The target is a bacterial SnoaL-like domain protein.

Target sequence: MDKTDANKALVADFVRDVLRGENPDKLPEYIAGEDYIQHNVDIADGLTGLTTAFAAMAEQGVAMVYDKVFKVLGQGNFVLVLGDGEFGGKPVAFYDLFRVADGKIAEHWDIIEEIPAESEWANTNGKL

Starting binder sequence: DELKELQEEFEKLYKKDPKEAVKKFLKKARTNTRNSKNYILIFMFYLIKMEKEGSGVSFDDILD

All structures and binding outcomes here are computer predictions, based on how a model rates the interface, and none has been measured.

## R30Q and D60A

What happens when the starting binder receives R30Q and D60A?

The pair is predicted to be very harmful. In the parent sequence, R30 on helix 2 rests against the target's H39 and forms a salt bridge with its E107, while the binder's loop residue D60 touches the target's K3. Both replacements remove a charge, and the mutant cannot be placed reliably on the target. Either could be responsible.

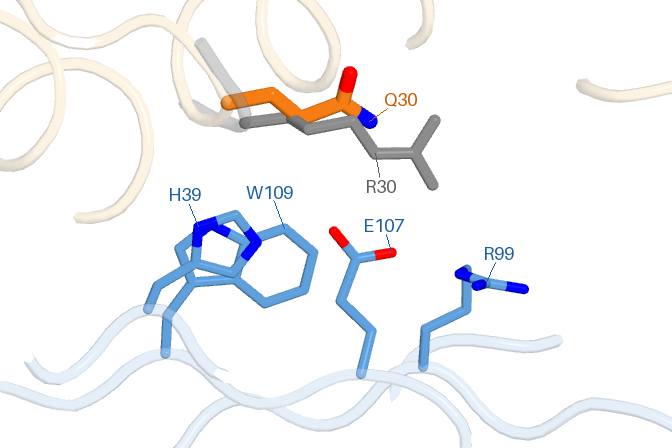
R30Q laid onto the parent's pose near the target's H39, R99, E107 and W109, with the old side chain gray, the new one orange and target residues blue. In every panel, a dashed line is a polar contact in that particular model; the text counts only contacts that most of the models share.

## I40M and F59W

How does the binder fare with I40M and F59W?

The modelled interface deteriorates. The binder's I40, on helix 3, normally meets the target's W109. Its F59, in the loop that follows, lies against the target's Q75 and shares a backbone hydrogen bond with N77. The longer methionine or the bulkier tryptophan may fit poorly, but the mutant's pose is too uncertain to tell.

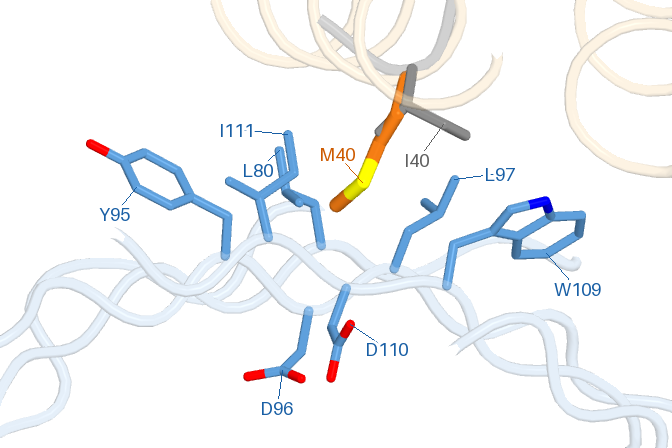
I40M with the target's Y95, L97, W109 and I111.

## R30Y and I40W

What do the aromatic replacements R30Y and I40W do?

Together they are predicted to be strongly deleterious. Tyrosine cannot supply the binder's salt bridge to the target's E107, and tryptophan needs much more room than isoleucine beside the target's W109. Both are plausible causes, though no dependable pose emerges to separate them.

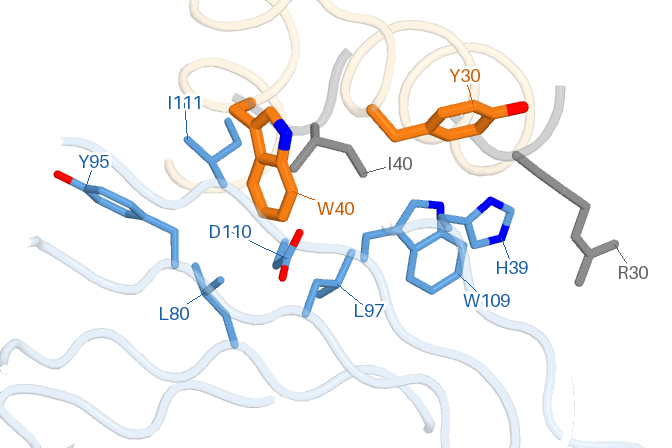
I40W and R30Y with the target's H39, L97, W109 and I111.

## R30Q

What is the effect of R30Q by itself?

The modelled interface deteriorates sharply, leaving no trustworthy pose. Glutamine is polar, but it is shorter than arginine and uncharged. The binder's salt bridge to the target's E107 therefore seems important, even though R30 also sits near the like charge of the target's R99. This replacement alone could account for the result of R30Q with D60A.

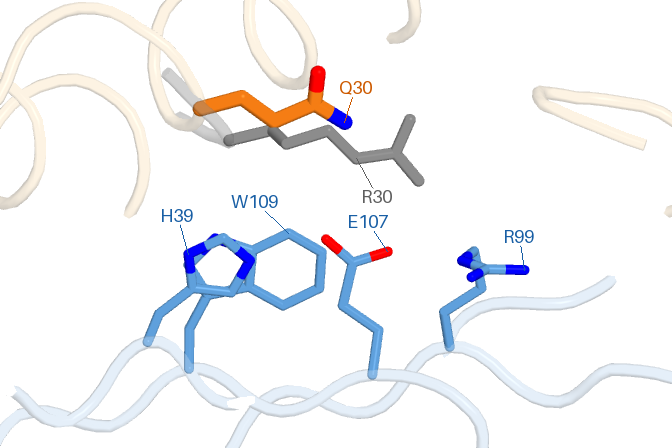
R30Q laid onto the parent's pose beside the target's H39, R99 and E107.

## R30L and D60N

How does R30L combine with D60N?

This mutant is predicted to be very harmful to binding, and its placement is unresolved. Leucine gives the binder nothing to pair with the target's E107, which fits the other results at position 30. Any effect of asparagine near the target's K3 cannot be read from this combination.

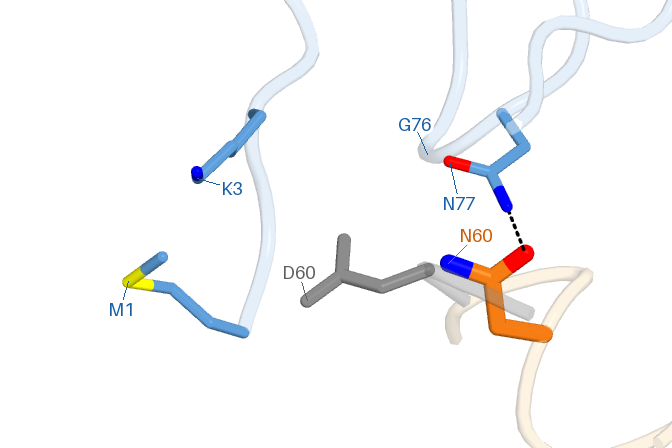
D60N with the target's M1, K3, G76 and N77.

## K37I and D64Q

What follows from making K37I and D64Q together?

A large deterioration of the modelled interface follows. In the parent sequence, K37 on helix 3 leans on the target's I111, and the terminal D64 forms a hydrogen bond to the target's N77 and a salt bridge with its R99. Glutamine cannot keep that charge pair, which may matter. With two replacements and no reliable pose, the cause stays open.

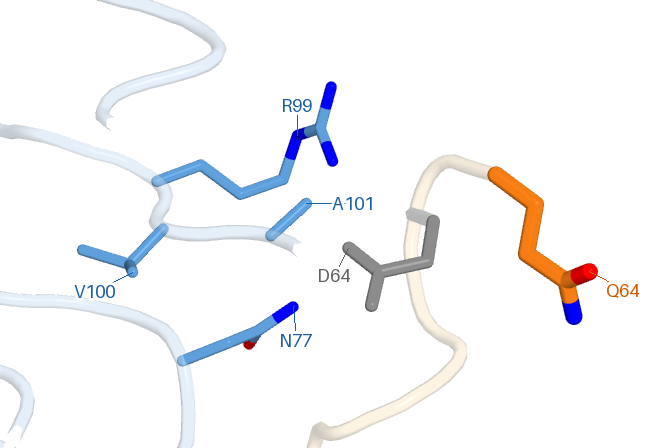
D64Q with the target's N77, R99, V100 and A101.

## D60N

What does D60N do as a single replacement?

It is predicted to be helpful. Like the aspartate, the binder's N60 touches the target's K3, but it adds hydrogen bonds to the backbone of the target's M1 and K3. The binder's S58 also gains a hydrogen bond to the target's T4. An amide can donate hydrogen bonds where a carboxylate only accepts them, which probably suits this exposed backbone. The earlier result with R30L and D60N thus points to R30L. D60N is carried forward in the parent sequence.

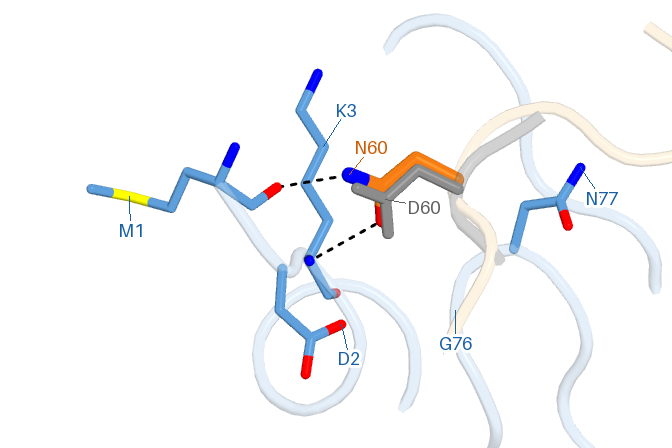
D60N with the target's M1, D2, K3 and N77.

## L41D

How does helix 3 respond to L41D?

The replacement is predicted to be deleterious. The binder's L41 sits against the target's I111, whereas aspartate only grazes it, probably because a short, charged side chain offers little hydrocarbon surface. The binder's Y46 also loses its contact and hydrogen bond with the target's Q75, although its S58 gains a hydrogen bond to the backbone of the target's G76.

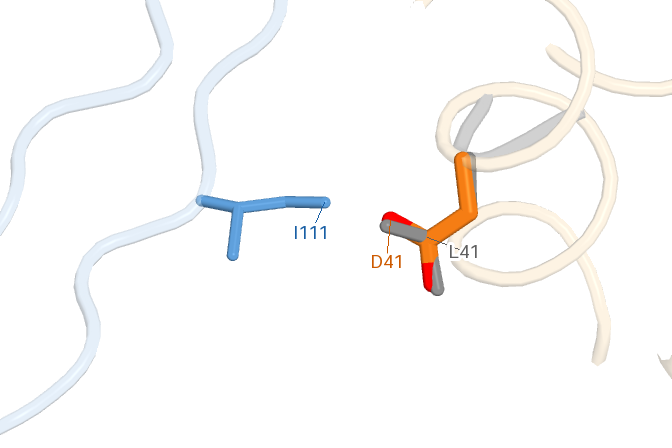
L41D beside the target's I111.

## L26F

What comes of L26F on helix 2?

The modelled interface deteriorates. The binder's leucine touches the target's F78, and phenylalanine reaches L97 and W109 as well. Elsewhere, the binder's I40 and F59 gain contacts, but its M44 leaves the target's I111 and its Y46 leaves the target's Q75. The larger ring may shift how the binder sits, so extra local contact need not help the whole interface.

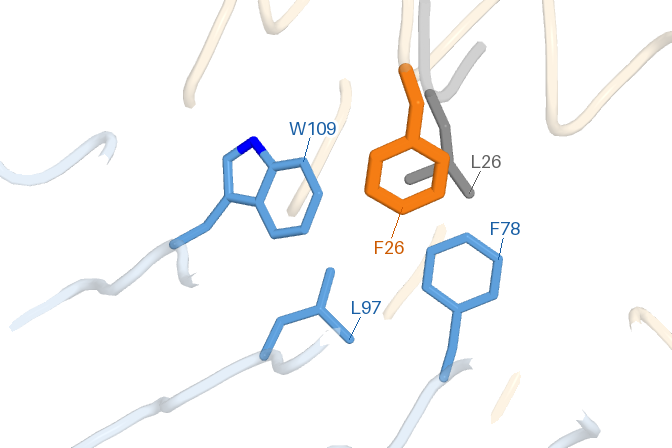
L26F with the target's F78, L97 and W109.

## L47M and G56R

What is the result of pairing L47M with G56R?

The modelled interface improves. On helix 3, the binder's L47 meets the target's Q75 and L80, while the flexible methionine also spreads over L73, G74, F78 and V79 on the same strands. In the binder's loop, G56 scarcely reaches the target's Q75. Arginine there forms salt bridges with the target's D2 and D5 and touches its T4, though it comes near the positive K8.

The binder gives up its Y46 contacts with the target's Q75 and its S58 hydrogen bond to the target's T4. Wider nonpolar coverage and new charge pairs could each outweigh those losses, and neither can be credited alone. Both replacements join the parent sequence.

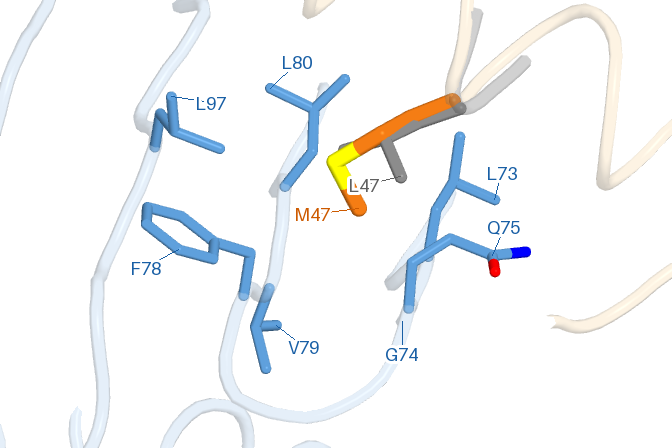
L47M with the target's L73, G74, Q75, F78, V79 and L80.

## F43L and M50R

How do F43L and M50R affect the interface?

They are predicted to be severely harmful. On the parent's helix 3, F43 lies against the target's F78 and L97, and M50 against its Q75. Leucine may underfill the aromatic ring's space, while arginine introduces a charge. The mutant has no credible pose from which to judge either idea.

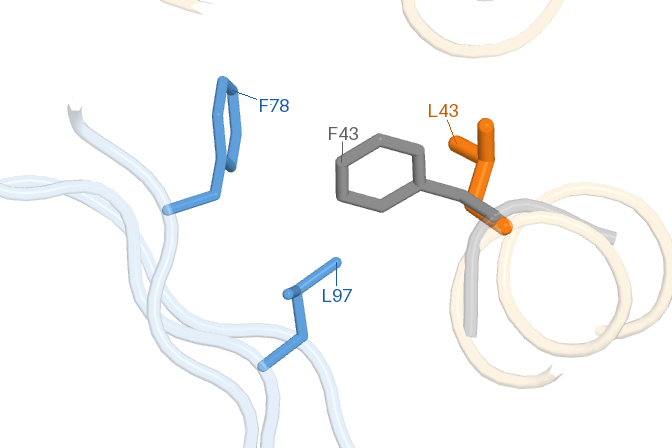
F43L with the target's F78 and L97.

## M47L and I62L

What happens with leucine at two positions, through M47L and I62L?

The combination is predicted to be deleterious. The binder's L47 keeps the target's L73, Q75 and L80 but loses G74, F78 and V79. In the loop, L62 matches I62, with a backbone hydrogen bond to the target's N77 and contact with its F78. The binder's S58 gains a hydrogen bond to the target's D2. Reduced coverage at position 47 is the likelier explanation, though it is not isolated.

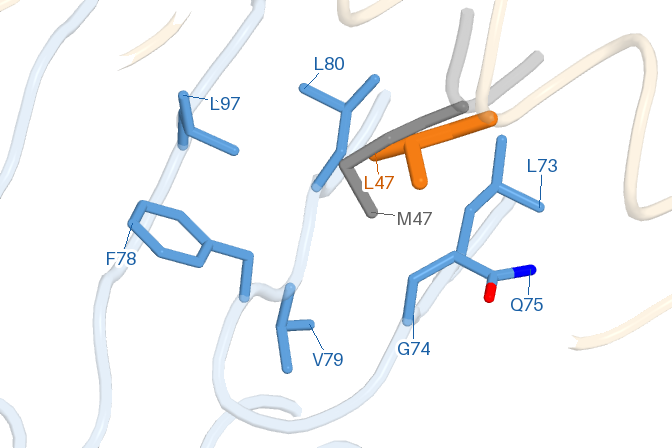
M47L with the target's L73, G74, Q75, F78, V79 and L80.

## M50W

What difference does M50W make?

It is predicted to be neutral. Methionine and tryptophan at this helix 3 position both rest on the target's Q75, and the larger ring finds no new partner. There appears to be room for bulk but little to gain from it. The parent sequence keeps M50.

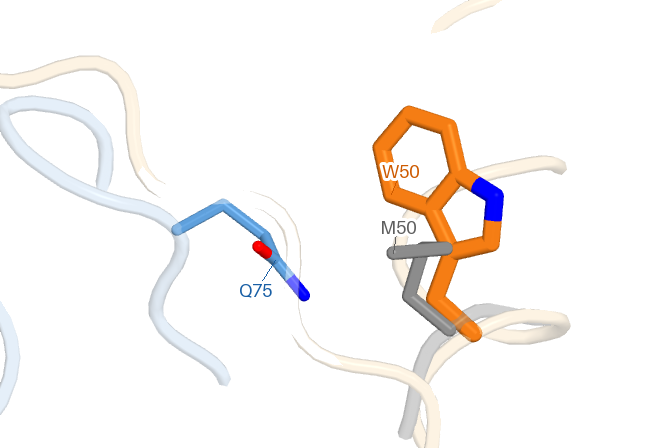
M50W beside the target's Q75.

## L26G and I48Y

Where do L26G and I48Y leave the binder?

The modelled interface deteriorates greatly, and the pose becomes uncertain. Glycine removes the binder side chain that meets the target's F78 and may loosen helix 2. Tyrosine puts a large ring where the binder's I48, on helix 3, fits against the target's L73 and L82. Either could upset the nonpolar fit.

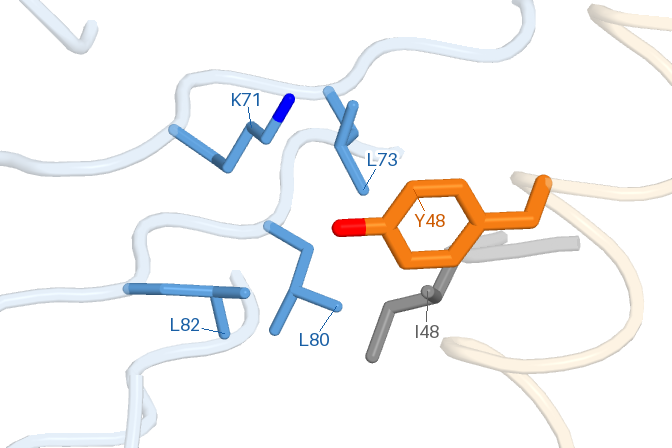
I48Y with the target's K71, L73, L80 and L82.

## M47I and L63G

What is the joint effect of M47I and L63G?

It is predicted to be harmful. The binder's branched I47 retains the target's L73, G74, Q75 and L80 but misses F78 and V79. In the loop, G63 loses leucine's contact with the target's F78 and merely brushes its R99. Among other shifts, the binder's I48 trades the target's L82 for L80. Both replacements withdraw from the target's F78, suggesting that covering this ring matters.

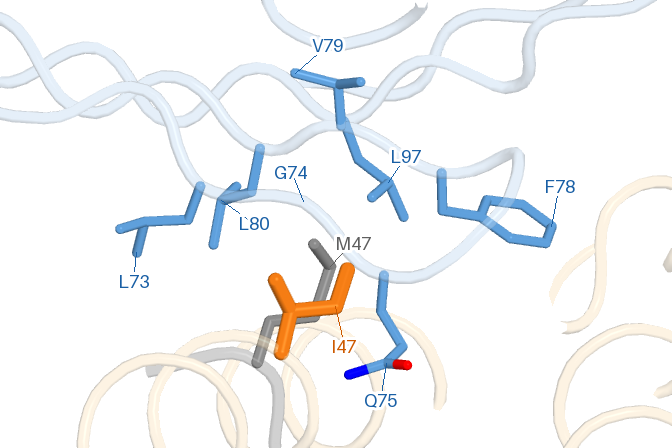
M47I with the target's L73, G74, Q75, F78, V79 and L80.

## F43N

How does the mutant carrying only F43N fare?

It is predicted to be highly deleterious and cannot be positioned with any certainty. A small polar amide takes the place of the binder's ring beside the target's F78 and L97. Together with the earlier mutant containing F43L, this suggests that the site needs a large nonpolar side chain, perhaps specifically an aromatic one.

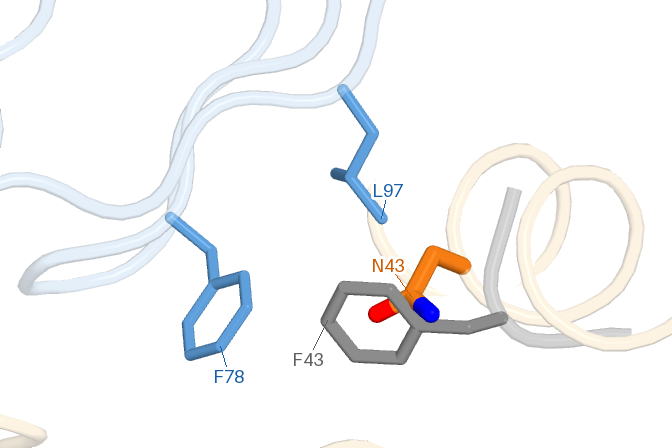
F43N with the target's F78 and L97.

## M44V and N60H

What do M44V and N60H do together?

The pair is predicted to be harmless, with no clear benefit. On helix 3, the binder's M44 spans the target's L80, Y95 and I111, but valine reaches only L80. The binder's H60 exchanges asparagine's hydrogen bonds for contact with the target's D2 and G76. Elsewhere, the binder's F59 loses its backbone hydrogen bond, while its K37 gains a salt bridge to the target's E113 and its I40 reaches the target's I111. Gains and losses may roughly cancel. The parent sequence is unchanged.

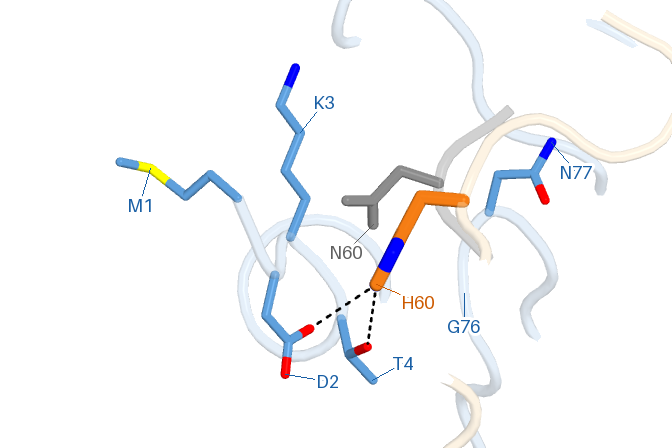
N60H with the target's M1, D2, K3 and G76.

## I40V and L41K

How does the binder respond to I40V and L41K?

These helix 3 replacements are predicted to be beneficial. The binder's V40 still meets the target's W109, and its K41 still meets the target's I111, presumably through the long hydrocarbon stem that aspartate lacked. The only new contact is between the binder's I48 and the target's L80, so the contacts explain little of the gain or which replacement brings it. Both are kept.

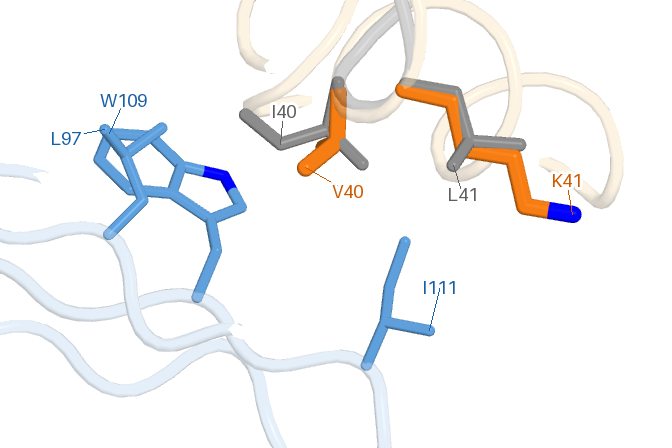
I40V and L41K with the target's L97, W109 and I111.

## What the predictions favor

The best design overall carries I40V, L41K, L47M, G56R and D60N. Its modelled interface is confident and far better than that of the starting binder.

Final binder sequence: DELKELQEEFEKLYKKDPKEAVKKFLKKARTNTRNSKNYVKIFMFYMIKMEKEGSRVSFNDILD

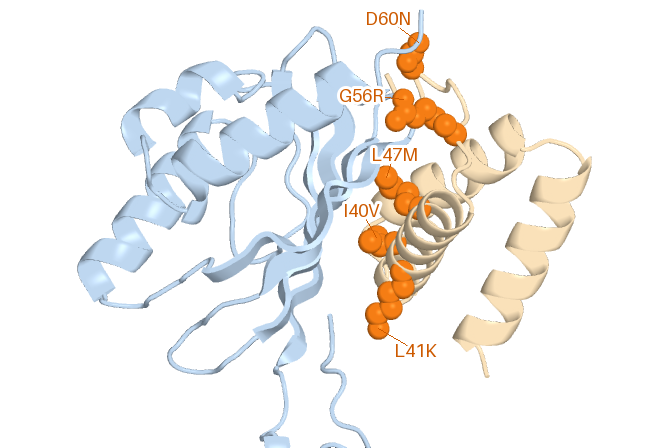
The whole final complex, with the target pale blue, the binder pale orange and side chains that differ from the start shown as orange spheres.

The predictions favor nonpolar coverage of the target's strands. The binder's F43 supplies an aromatic ring against the target's F78 and L97, and its flexible M47 reaches across the target's L73, F78 and L80. Aliphatic side chains at binder positions 26, 48, 62 and 63 complete this surface. A compact residue at 40 appears to suit the target's W109, and a long hydrocarbon stem at 41 its I111. Binder positions 44 and 50 seem more tolerant.

Around this core, the predictions favor arginine at binder position 30 for the target's E107, and asparagine at 60 for the backbone of the target's M1 and K3. Arginine at 56, facing the target's D2 and D5, and aspartate at 64, facing its R99, add charge pairs, though neither was tested alone. The binder's loop also holds the target's Q75 and N77 through backbone hydrogen bonds.

In the binder, the predictions argue most strongly against removing the charge at 30 or making 43 small and polar. They also disfavor aspartate at 41 and phenylalanine at 26. On the weaker evidence of paired replacements, it is best to avoid longer or bulkier side chains at 40, tyrosine at 48, branched residues at 47, and glycines at 26 or 63 that uncover the target's F78.